The target is a B30.2/SPRY domain-containing protein from Otomorpha, a group of bony fishes, and the sequence used here may be just one domain of it. The binding site is made mostly of loops, with smaller contributions from strands and helices. The binder is a nanobody, numbered sequentially along its chain, whose variable loops are CDR1, CDR2 and CDR3. Every structure and binding effect described here is computed, and none is measured.

Target sequence: MTSSATANVILDPNTGNPFLVLSSDGRSVRTETHSEFESKRNHHEYQKKYKHQYNGWTCVQATEGYNKGKHYWEVDVKGKNDWRIGVVKESAPREGFSKLNTATGYWTLRLQLGHLVALTEPVTKLNQAPPSKIGVHLDYEKGKLTFYDAENRKHIYTFEEEFRETVYPVFGTVETEKPLRII

Starting nanobody: EVQLVESGGGLVQPGGSLRLSCAASGRTFNTFSKGWYRQAPGKGRELVAGIDIEIGIKGYADSVKGRFTISRDNAKNTLYLQMNSLRPEDTAVYYCAFGREIFYYGTVGFIAYWGQGTLVTVSS

The two are predicted to dock like this:
Amino acid sequence: MTSSATANVILDPNTGNPFLVLSSDGRSVRTETHSEFESKRNHHEYQKKYKHQYNGWTCVQATEGYNKGKHYWEVDVKGKNDWRIGVVKESAPREGFSKLNTATGYWTLRLQLGHLVALTEPVTKLNQAPPSKIGVHLDYEKGKLTFYDAENRKHIYTFEEEFRETVYPVFGTVETEKPLRII
Amino acid sequence: EVQLVESGGGLVQPGGSLRLSCAASGRTFNTFSKGWYRQAPGKGRELVAGIDIEIGIKGYADSVKGRFTISRDNAKNTLYLQMNSLRPEDTAVYYCAFGREIFYYGTVGFIAYWGQGTLVTVSS
């Protein structure tokens, strides 16, 4: 009976790289501007370091992870030239600039420099136009994470993986003007 | 700290070629994504070409695809831009820039290092 109901994905500010700016509703993220960066330098009061906090890559994960069931969420990336979207396992590295690919517990697509890729090891180049809205479907038991162009209802890529830990939605951005928004 | 010094700019006729170099000092050349930006008179600074450090992909602005090639020599800590079939609209100050992840589109607060720029003038 169960369709894959849209998950209520909310960004966890405690995991976000310090250069990220999250909206108050926890659904939008962008990178801080130069002006904002300079203002923070003058108020040198850092928050307590939290488990899973990114301190190299400008990524953030969701508050809720999944270890069973089917989950679906959508992300508005209209107008963005660079993004990272997928899931990360509980034990994967978040610190520094470790590789973020399937070998390290990341199952993500990335748009960068005009190229859409799946961050497999080695990388898988995708020969599709960048979508403006991405649907992400996790079937934990079947070990499938599937990406869709949600506006055109078109399949993009499916990771096949035997998940053994809790996985969390994860998001990365480097742009200040065009936020990544969870719908 | 990384210092970036561009060279290779100058005056060239339309249809000509130039090769820009960006010499980097410091020990972290291989840990940054790298790019060439340009700023034409009266315009903002825009990305021309870039190399991502994570997977090594290269990208180009539409206006230069097929004419410009970005490359690097890691042993010499040098980034290059080969510019062929130059046009008057390519006239600009060209800058190299290195950034950890924040690399693109003049969103400048997070590019770690900029060079001082080298002028390219394309005219007959």
């Amino acid at each position: 009976m169960t369709s894959s109901a849209t998950a209520n994905v909310i960004l966890d500010p405690n995991t976000g790289n310090p250069f990220l700016v999250l909206s108050s509703d926890g659904r939008s993220v962008r990178t801080e501007t130069h002006s904002e960066f300079e203002s923070k330098r003058n108020h040198h009061e850092y928050q307590k370091k939290y488990k899973h906090q990114y301190n190299g890559w400008t990524c953030v994960q969701a508050t809720e992870g999944y270890n069973k069931g089917k989950h679906y969420w959508e992300v508005d990336v209209k107008g963005k030239n660079d993004w990272r979207i997928g899931v990360v396992k509980e034990s994967a590295p978040r610190e520094g600039f470790s590789k973020l690919n399937t070998a390290t517990g990341y199952w993500t697509l990335r748009l960068q420099l005009g190229h859409l890729v799946a961050l497999t090891e080695p990388v898988t180049k995708l020969n599709q136009a960048p979508p403006s809205k991405i649907g992400v479907h996790l079937d934990y038991e079947k070990g499938k994470l599937t990406f869709y162009d949600a506006e055109n209802r078109k399949h993009i890529y499916t990771f096949e993986e035997e998940f053994r830990e809790t996985v969390y939605p994860v998001f990365g951005t480097v742009e200040t003007e065009k936020p990544l928004r969870i719908i | 700290e990384v210092q970036l010094v561009e060279s290779g700019g100058g005056l060239v006729q339309p249809g000509g070629s130039l090769r820009l170099s960006c010499a980097a000092s410091g020990r972290t050349f291989n840990t940054f994504s790298k790019g060439w930006y340009r700023q034409a008179p009266g315009k903002g600074r825009e990305l021309v070409a870039g190399i991502d450090i994570e997977i090594g992909i290269k990208g180009y602005a539409d206006s230069v695809k097929g004419r410009f090639t970005i490359s690097r020599d890691n042993a010499k800590n040098t980034l290059y831009l080969q510019m062929n079939s130059l046009r008057p609209e390519d006239t600009a100050v060209y800058y190299c820039a290195f950034g950890r992840e924040i690399f693109y589109y003049g969103t400048v607060g997070f590019i770690a290092y900029w060079g001082q720029g080298t002028l390219v003038t394309v005219s007959s």

What happens when the first round makes G50T/F110Y, in CDR2 and CDR3? The variant is predicted to bind worse than the start, which stays in place. The binder's Tyr110 keeps phenylalanine's contact with target Phe19 and also reaches Thr31 and Thr58. Binder Gly50 grazes target Leu113, whereas threonine has no steady partner. Either replacement could be responsible.

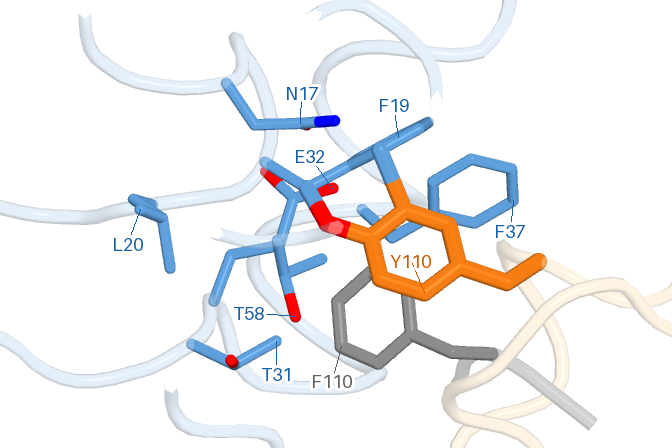
F110Y near target Phe19, Thr31 and Thr58, with the old side chain in gray, the new one in orange and target residues in blue. Only one of the repeated predictions is pictured each time, with dashes for its possible hydrogen bonds; the text counts only contacts that most of the models share.

How does E54N/E101L fare? It is predicted to bind far worse, and no reliable complex emerges. The binder's Glu54 forms salt bridges with target Arg84 and Arg110, while its Glu101 lies against target Trp57 and Val174. Removing both negative charges from this arginine-bearing surface is a plausible cause, and the pair is dropped.

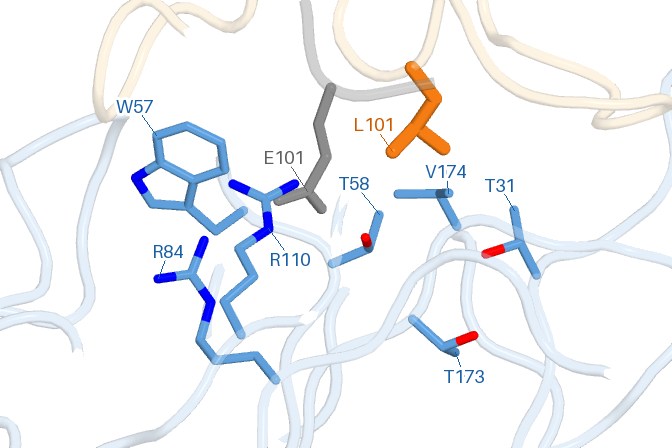
E101L among target Trp57, Arg84, Arg110 and Val174.

And G50S/E54L, both in CDR2? Predicted binding is far worse, with the nanobody's placement uncertain, so the start is retained. Leucine cannot pair with the target's arginines as binder Glu54 does, though the serine at 50 may share the blame.

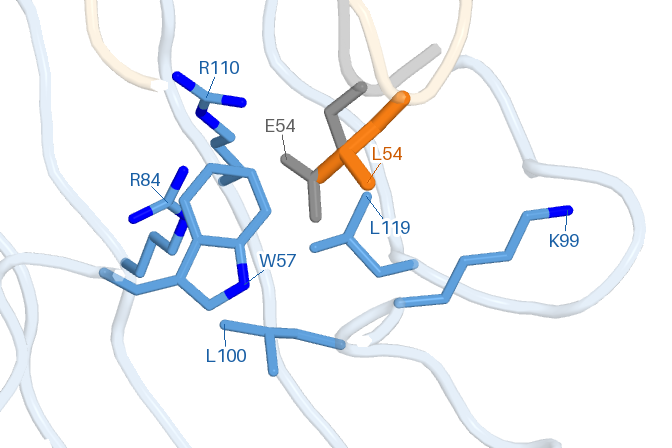
E54L near target Arg84, Arg110 and Leu119.

What about E54K/G59Y? This pair is also predicted to bind far worse and is discarded, with no trustworthy model of the complex. Lysine would bring a positive charge toward target Arg84 and Arg110, which should repel it. Tyrosine also adds a large ring where binder Gly59 only brushes target Leu113.

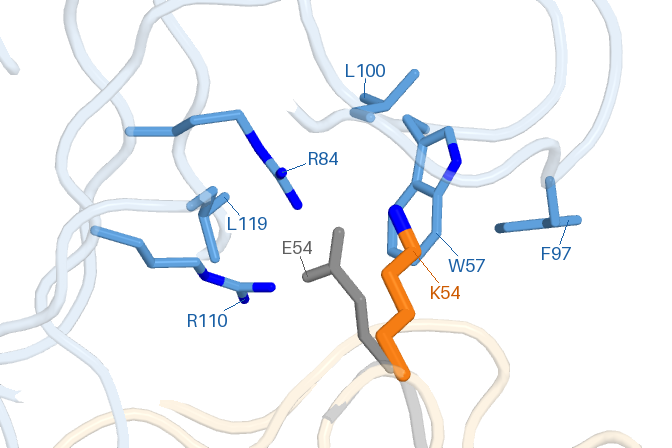
E54K near target Arg84 and Arg110, with the variant laid onto the earlier design's pose.

Where does G50N/E54Q land? It is predicted to bind worse, and the start remains the best design so far. The binder's Gln54 hydrogen-bonds to target Arg84 and the backbone of target Leu100, but a neutral amide probably makes an incomplete substitute for a salt bridge. Binder Asn50 only skims target Gln112 and Leu113, and binder Ile57 trades target Leu113 for Lys125.

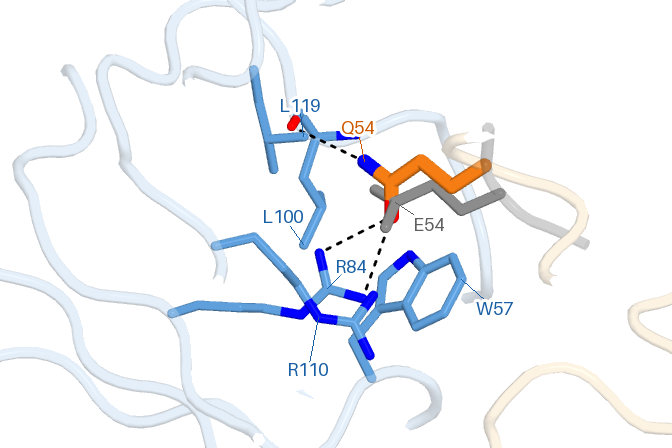
E54Q beside target Arg84, Leu100 and Arg110.

What do the CDR3 replacements I102T/F110K do? Predicted binding is about the same, so neither is kept. The binder's Thr102 gives up isoleucine's faint contact with target Val174. At binder position 110, packing against target Phe19 gives way to a salt bridge with target Glu32, which suggests that the position can do without an aromatic ring.

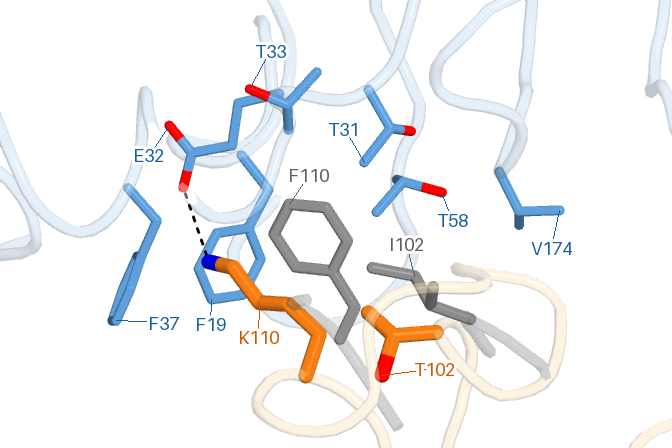
F110K and I102T with target Phe19, Glu32 and Val174.

How does S33L/E54D, spanning CDR1 and CDR2, compare? It is predicted to bind better and becomes the best design so far. The binder's Asp54 keeps the negative charge on a shorter side chain, pairing with target Lys99 in place of the arginines. Binder Leu33 lightly touches target Gln112 and Leu113, where serine had no steady contact.

Other contacts shift too. The binder's Gly56 backbone and Ile57 side chain engage target Lys125, its Ile102 meets target Leu113, and its Ile55 leaves target Val117. The gain may come from this wider resettling, and neither replacement can claim it alone.

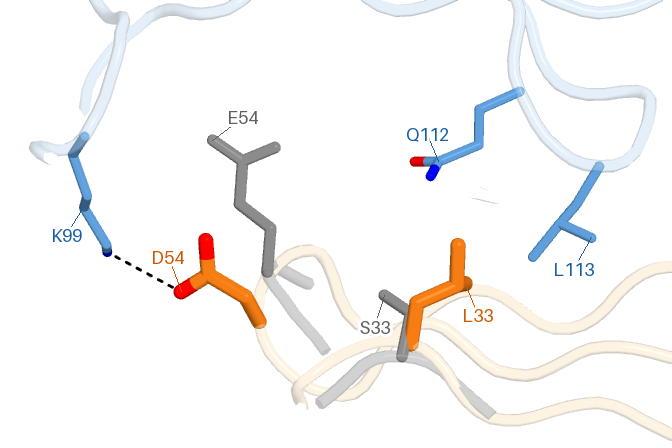
E54D and S33L near target Lys99, Gln112 and Leu113, with the old binder laid onto the new pose.

From this new base, what does E101D/Y105M bring? The prediction is worse binding, and both are set aside. The binder's Asp101 keeps the salt bridge that Glu101 now makes with target Arg110 and stays against target Trp57, still near the like charge of target Asp82. It no longer reaches target Val174, however, so length may matter here. Binder Met105 also loses tyrosine's slight contact with target Thr176, and binder Tyr104 comes off target Asn81.

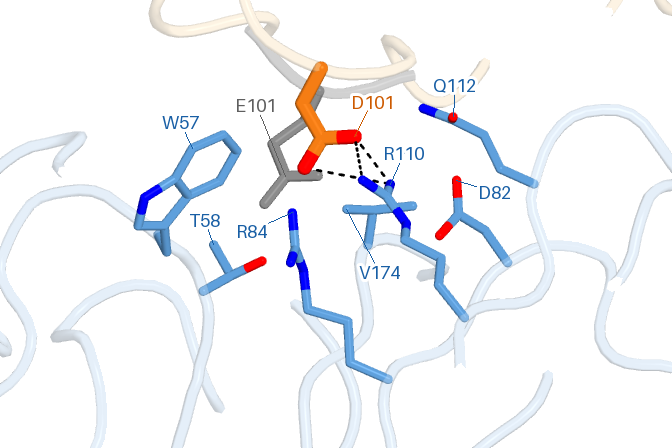
E101D among target Trp57, Asp82, Arg110 and Val174.

Does G56D/K58Y in CDR2 make a difference? The variant is predicted to bind about as well and is not adopted. Binder positions 56 and 58 hydrogen-bond through their backbones to target Lys125 and His115, respectively. Those bonds survive the change of side chains, which may explain the tolerance, although binder Tyr104 stops packing against target Asp82.

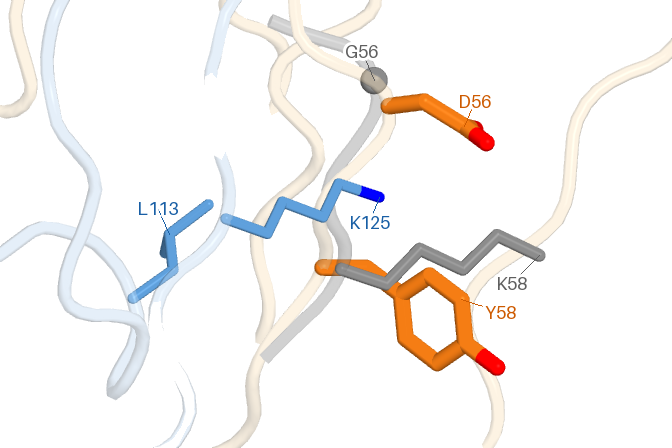
K58Y and G56D near target Leu113 and Lys125.

What comes of G50D/V108F? It is predicted to bind far worse, yields no dependable complex and is left behind. Binder Gly50 just touches target Leu113 and binder Val108 has no steady partner, so lost contacts explain little. Every variant that gives position 50 a side chain fares worse, hinting at limited room, but each carries a second replacement.

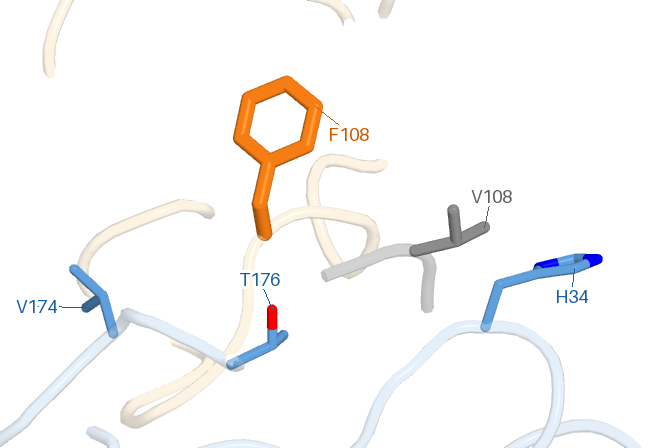
V108F near target His34, Val174 and Thr176, with the variant laid onto the earlier design's pose.

How about I55L/Y105K? Better binding is predicted, and both replacements carry forward. The binder's Leu55 keeps isoleucine's contact with target Val123 and adds Leu119, so its different branching seems to suit this hydrophobic patch. Binder Lys105 forms a backbone hydrogen bond to target Thr176, which tyrosine only grazed. Either could account for the gain, which comes despite the loss of binder Asp52's hydrogen bond to target Gln112.

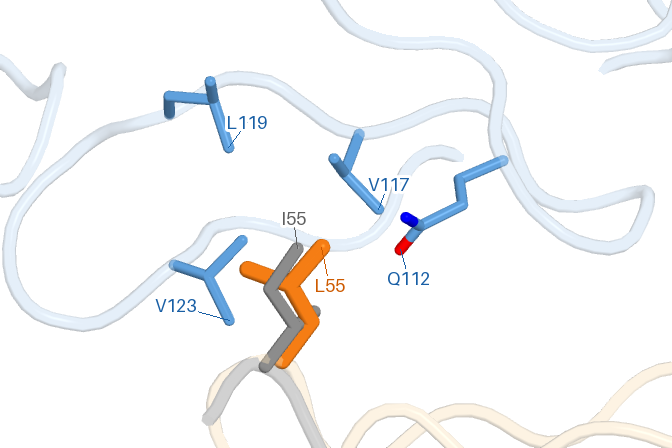
I55L among target Val117, Leu119 and Val123.

What is the effect of G56D/R100P? This variant is predicted to bind better and takes over as the best design so far. The binder's Asp56 keeps its backbone bond to target Lys125 and adds a salt bridge to it. Binder Pro100 rests on target Trp57 and Phe97 as arginine did, and its rigid ring may steady CDR3.

Nearby, binder Asn30 gains contact with target Phe97 and binder Phe32 with target Trp57. The binder's Asp52 recovers its bond to target Gln112, while its Asp54 lets go of target Lys99. G56D brought no predicted gain alongside K58Y, so proline may matter more, but the backgrounds differ and neither replacement is tested alone.

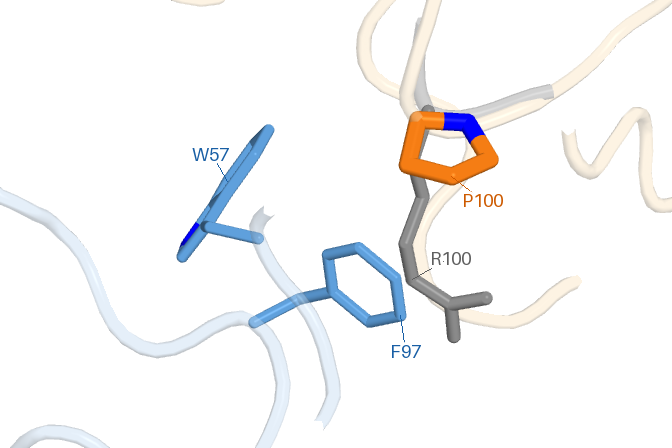
R100P beside target Trp57 and Phe97.

What follows from L33P/T107W? The design is predicted to bind far worse, without a credible pose, and neither replacement is kept. Binder Thr107 sits against target Thr176, where tryptophan may be too bulky. Proline could also distort the end of CDR1, where binder Leu33 lightly contacts target Gln112 and Leu113.

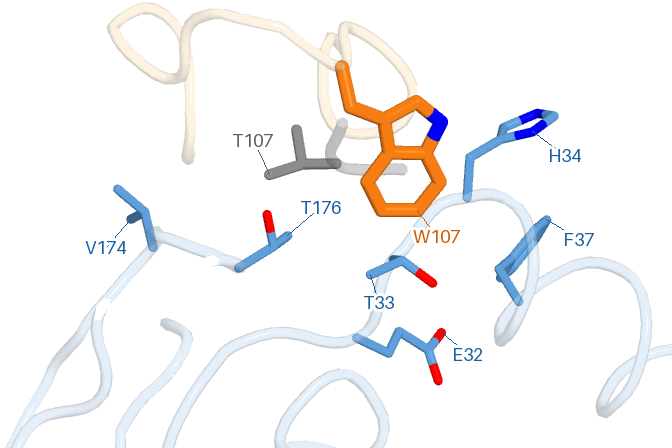
T107W near target His34, Val174 and Thr176.

How does CDR3 take Y104R/V108I? Predicted binding is worse, leaving the best design so far unchanged. Binder Tyr104 hydrogen-bonds to target Asp82 and packs against it, Val174 and Glu175. Arginine contacts only target Asn81, despite the acidic residues nearby.

Binder Val108 by now nestles against target Phe19, His34 and Phe37, whereas isoleucine shifts to Glu32, Thr33 and His34. The backbone hydrogen bond between binder Gly106 and target His34 also disappears. New contacts from binder Leu33 to target Gln112 and from binder Phe110 to target Phe19 apparently do not compensate.

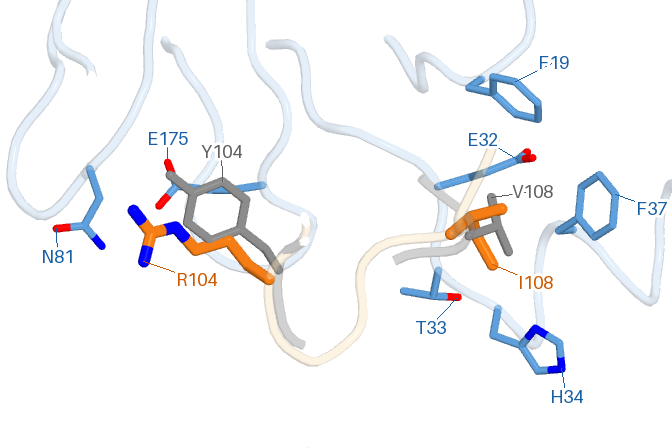
V108I and Y104R with target Phe19, His34, Phe37, Asn81 and Glu175.

And what does K58L/G59L do in CDR2? It is predicted to bind far worse, with no convincing placement on the target, and is dropped. Binder Lys58 holds target His115 through its backbone and could earlier be swapped for tyrosine. Suspicion therefore leans toward binder position 59, beside target Leu113, where both variants with a bulky residue fare badly, though neither isolates the effect.

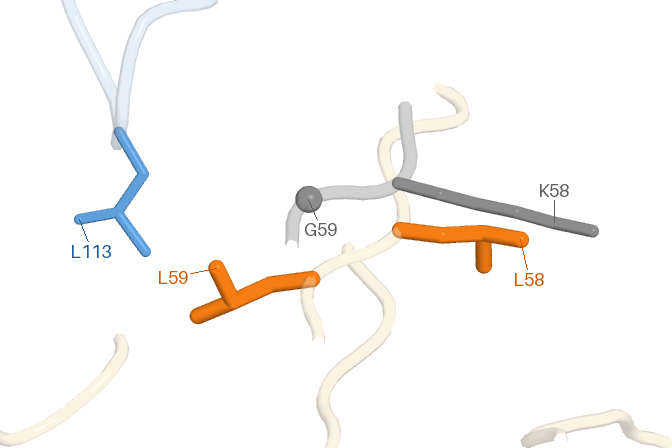
G59L and K58L near target Leu113.

The best design overall is the one from round twelve, carrying S33L/E54D/I55L/G56D/R100P/Y105K. It is predicted to bind far better than the start, and its interface is modelled with confidence.

Final nanobody: EVQLVESGGGLVQPGGSLRLSCAASGRTFNTFLKGWYRQAPGKGRELVAGIDIDLDIKGYADSVKGRFTISRDNAKNTLYLQMNSLRPEDTAVYYCAFGPEIFYKGTVGFIAYWGQGTLVTVSS

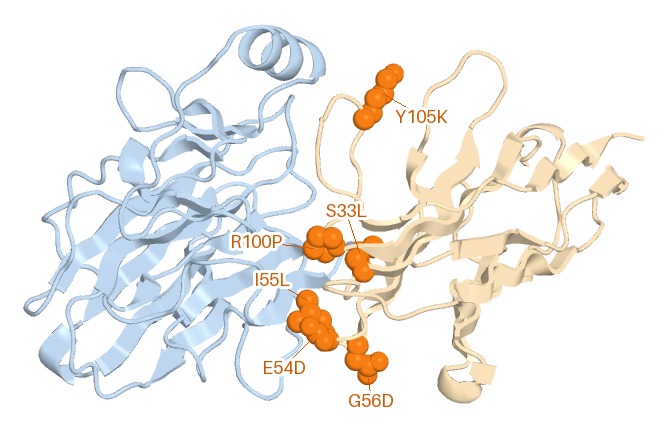
The whole final complex, with the target in pale blue, the binder in pale orange and the side chains that differ from the start as orange spheres.

So what does this target want from a binder? In CDR2, the predictions favor Asp52 against target Gln112, leucine at 55 on target Leu119 and Val123, and an acid at 56 facing target Lys125. The binder's Ile57 supplies hydrophobic packing around target Leu113, and its backbone at 58 holds target His115. An acid at binder position 54 is also favored, although the final model shows no salt bridge there.

The target's Trp57 and Phe97 suit ring-shaped partners, here binder Phe32 and Pro100. Further along CDR3, the predictions favor glutamate at 101, long enough to reach both target Arg110 and Val174, and tyrosine at 104 to bond with target Asp82. Compact residues at binder positions 106 to 108 fit against target Phe19, His34, Phe37 and Thr176.

The predictions argue against replacing the binder's glycines at 50 and 59, removing the negative charge at 54 or 101, putting proline at 33 or arginine at 104, and adding bulk at 107 or 108. Because the replacements all come in pairs, each of these preferences is an inference.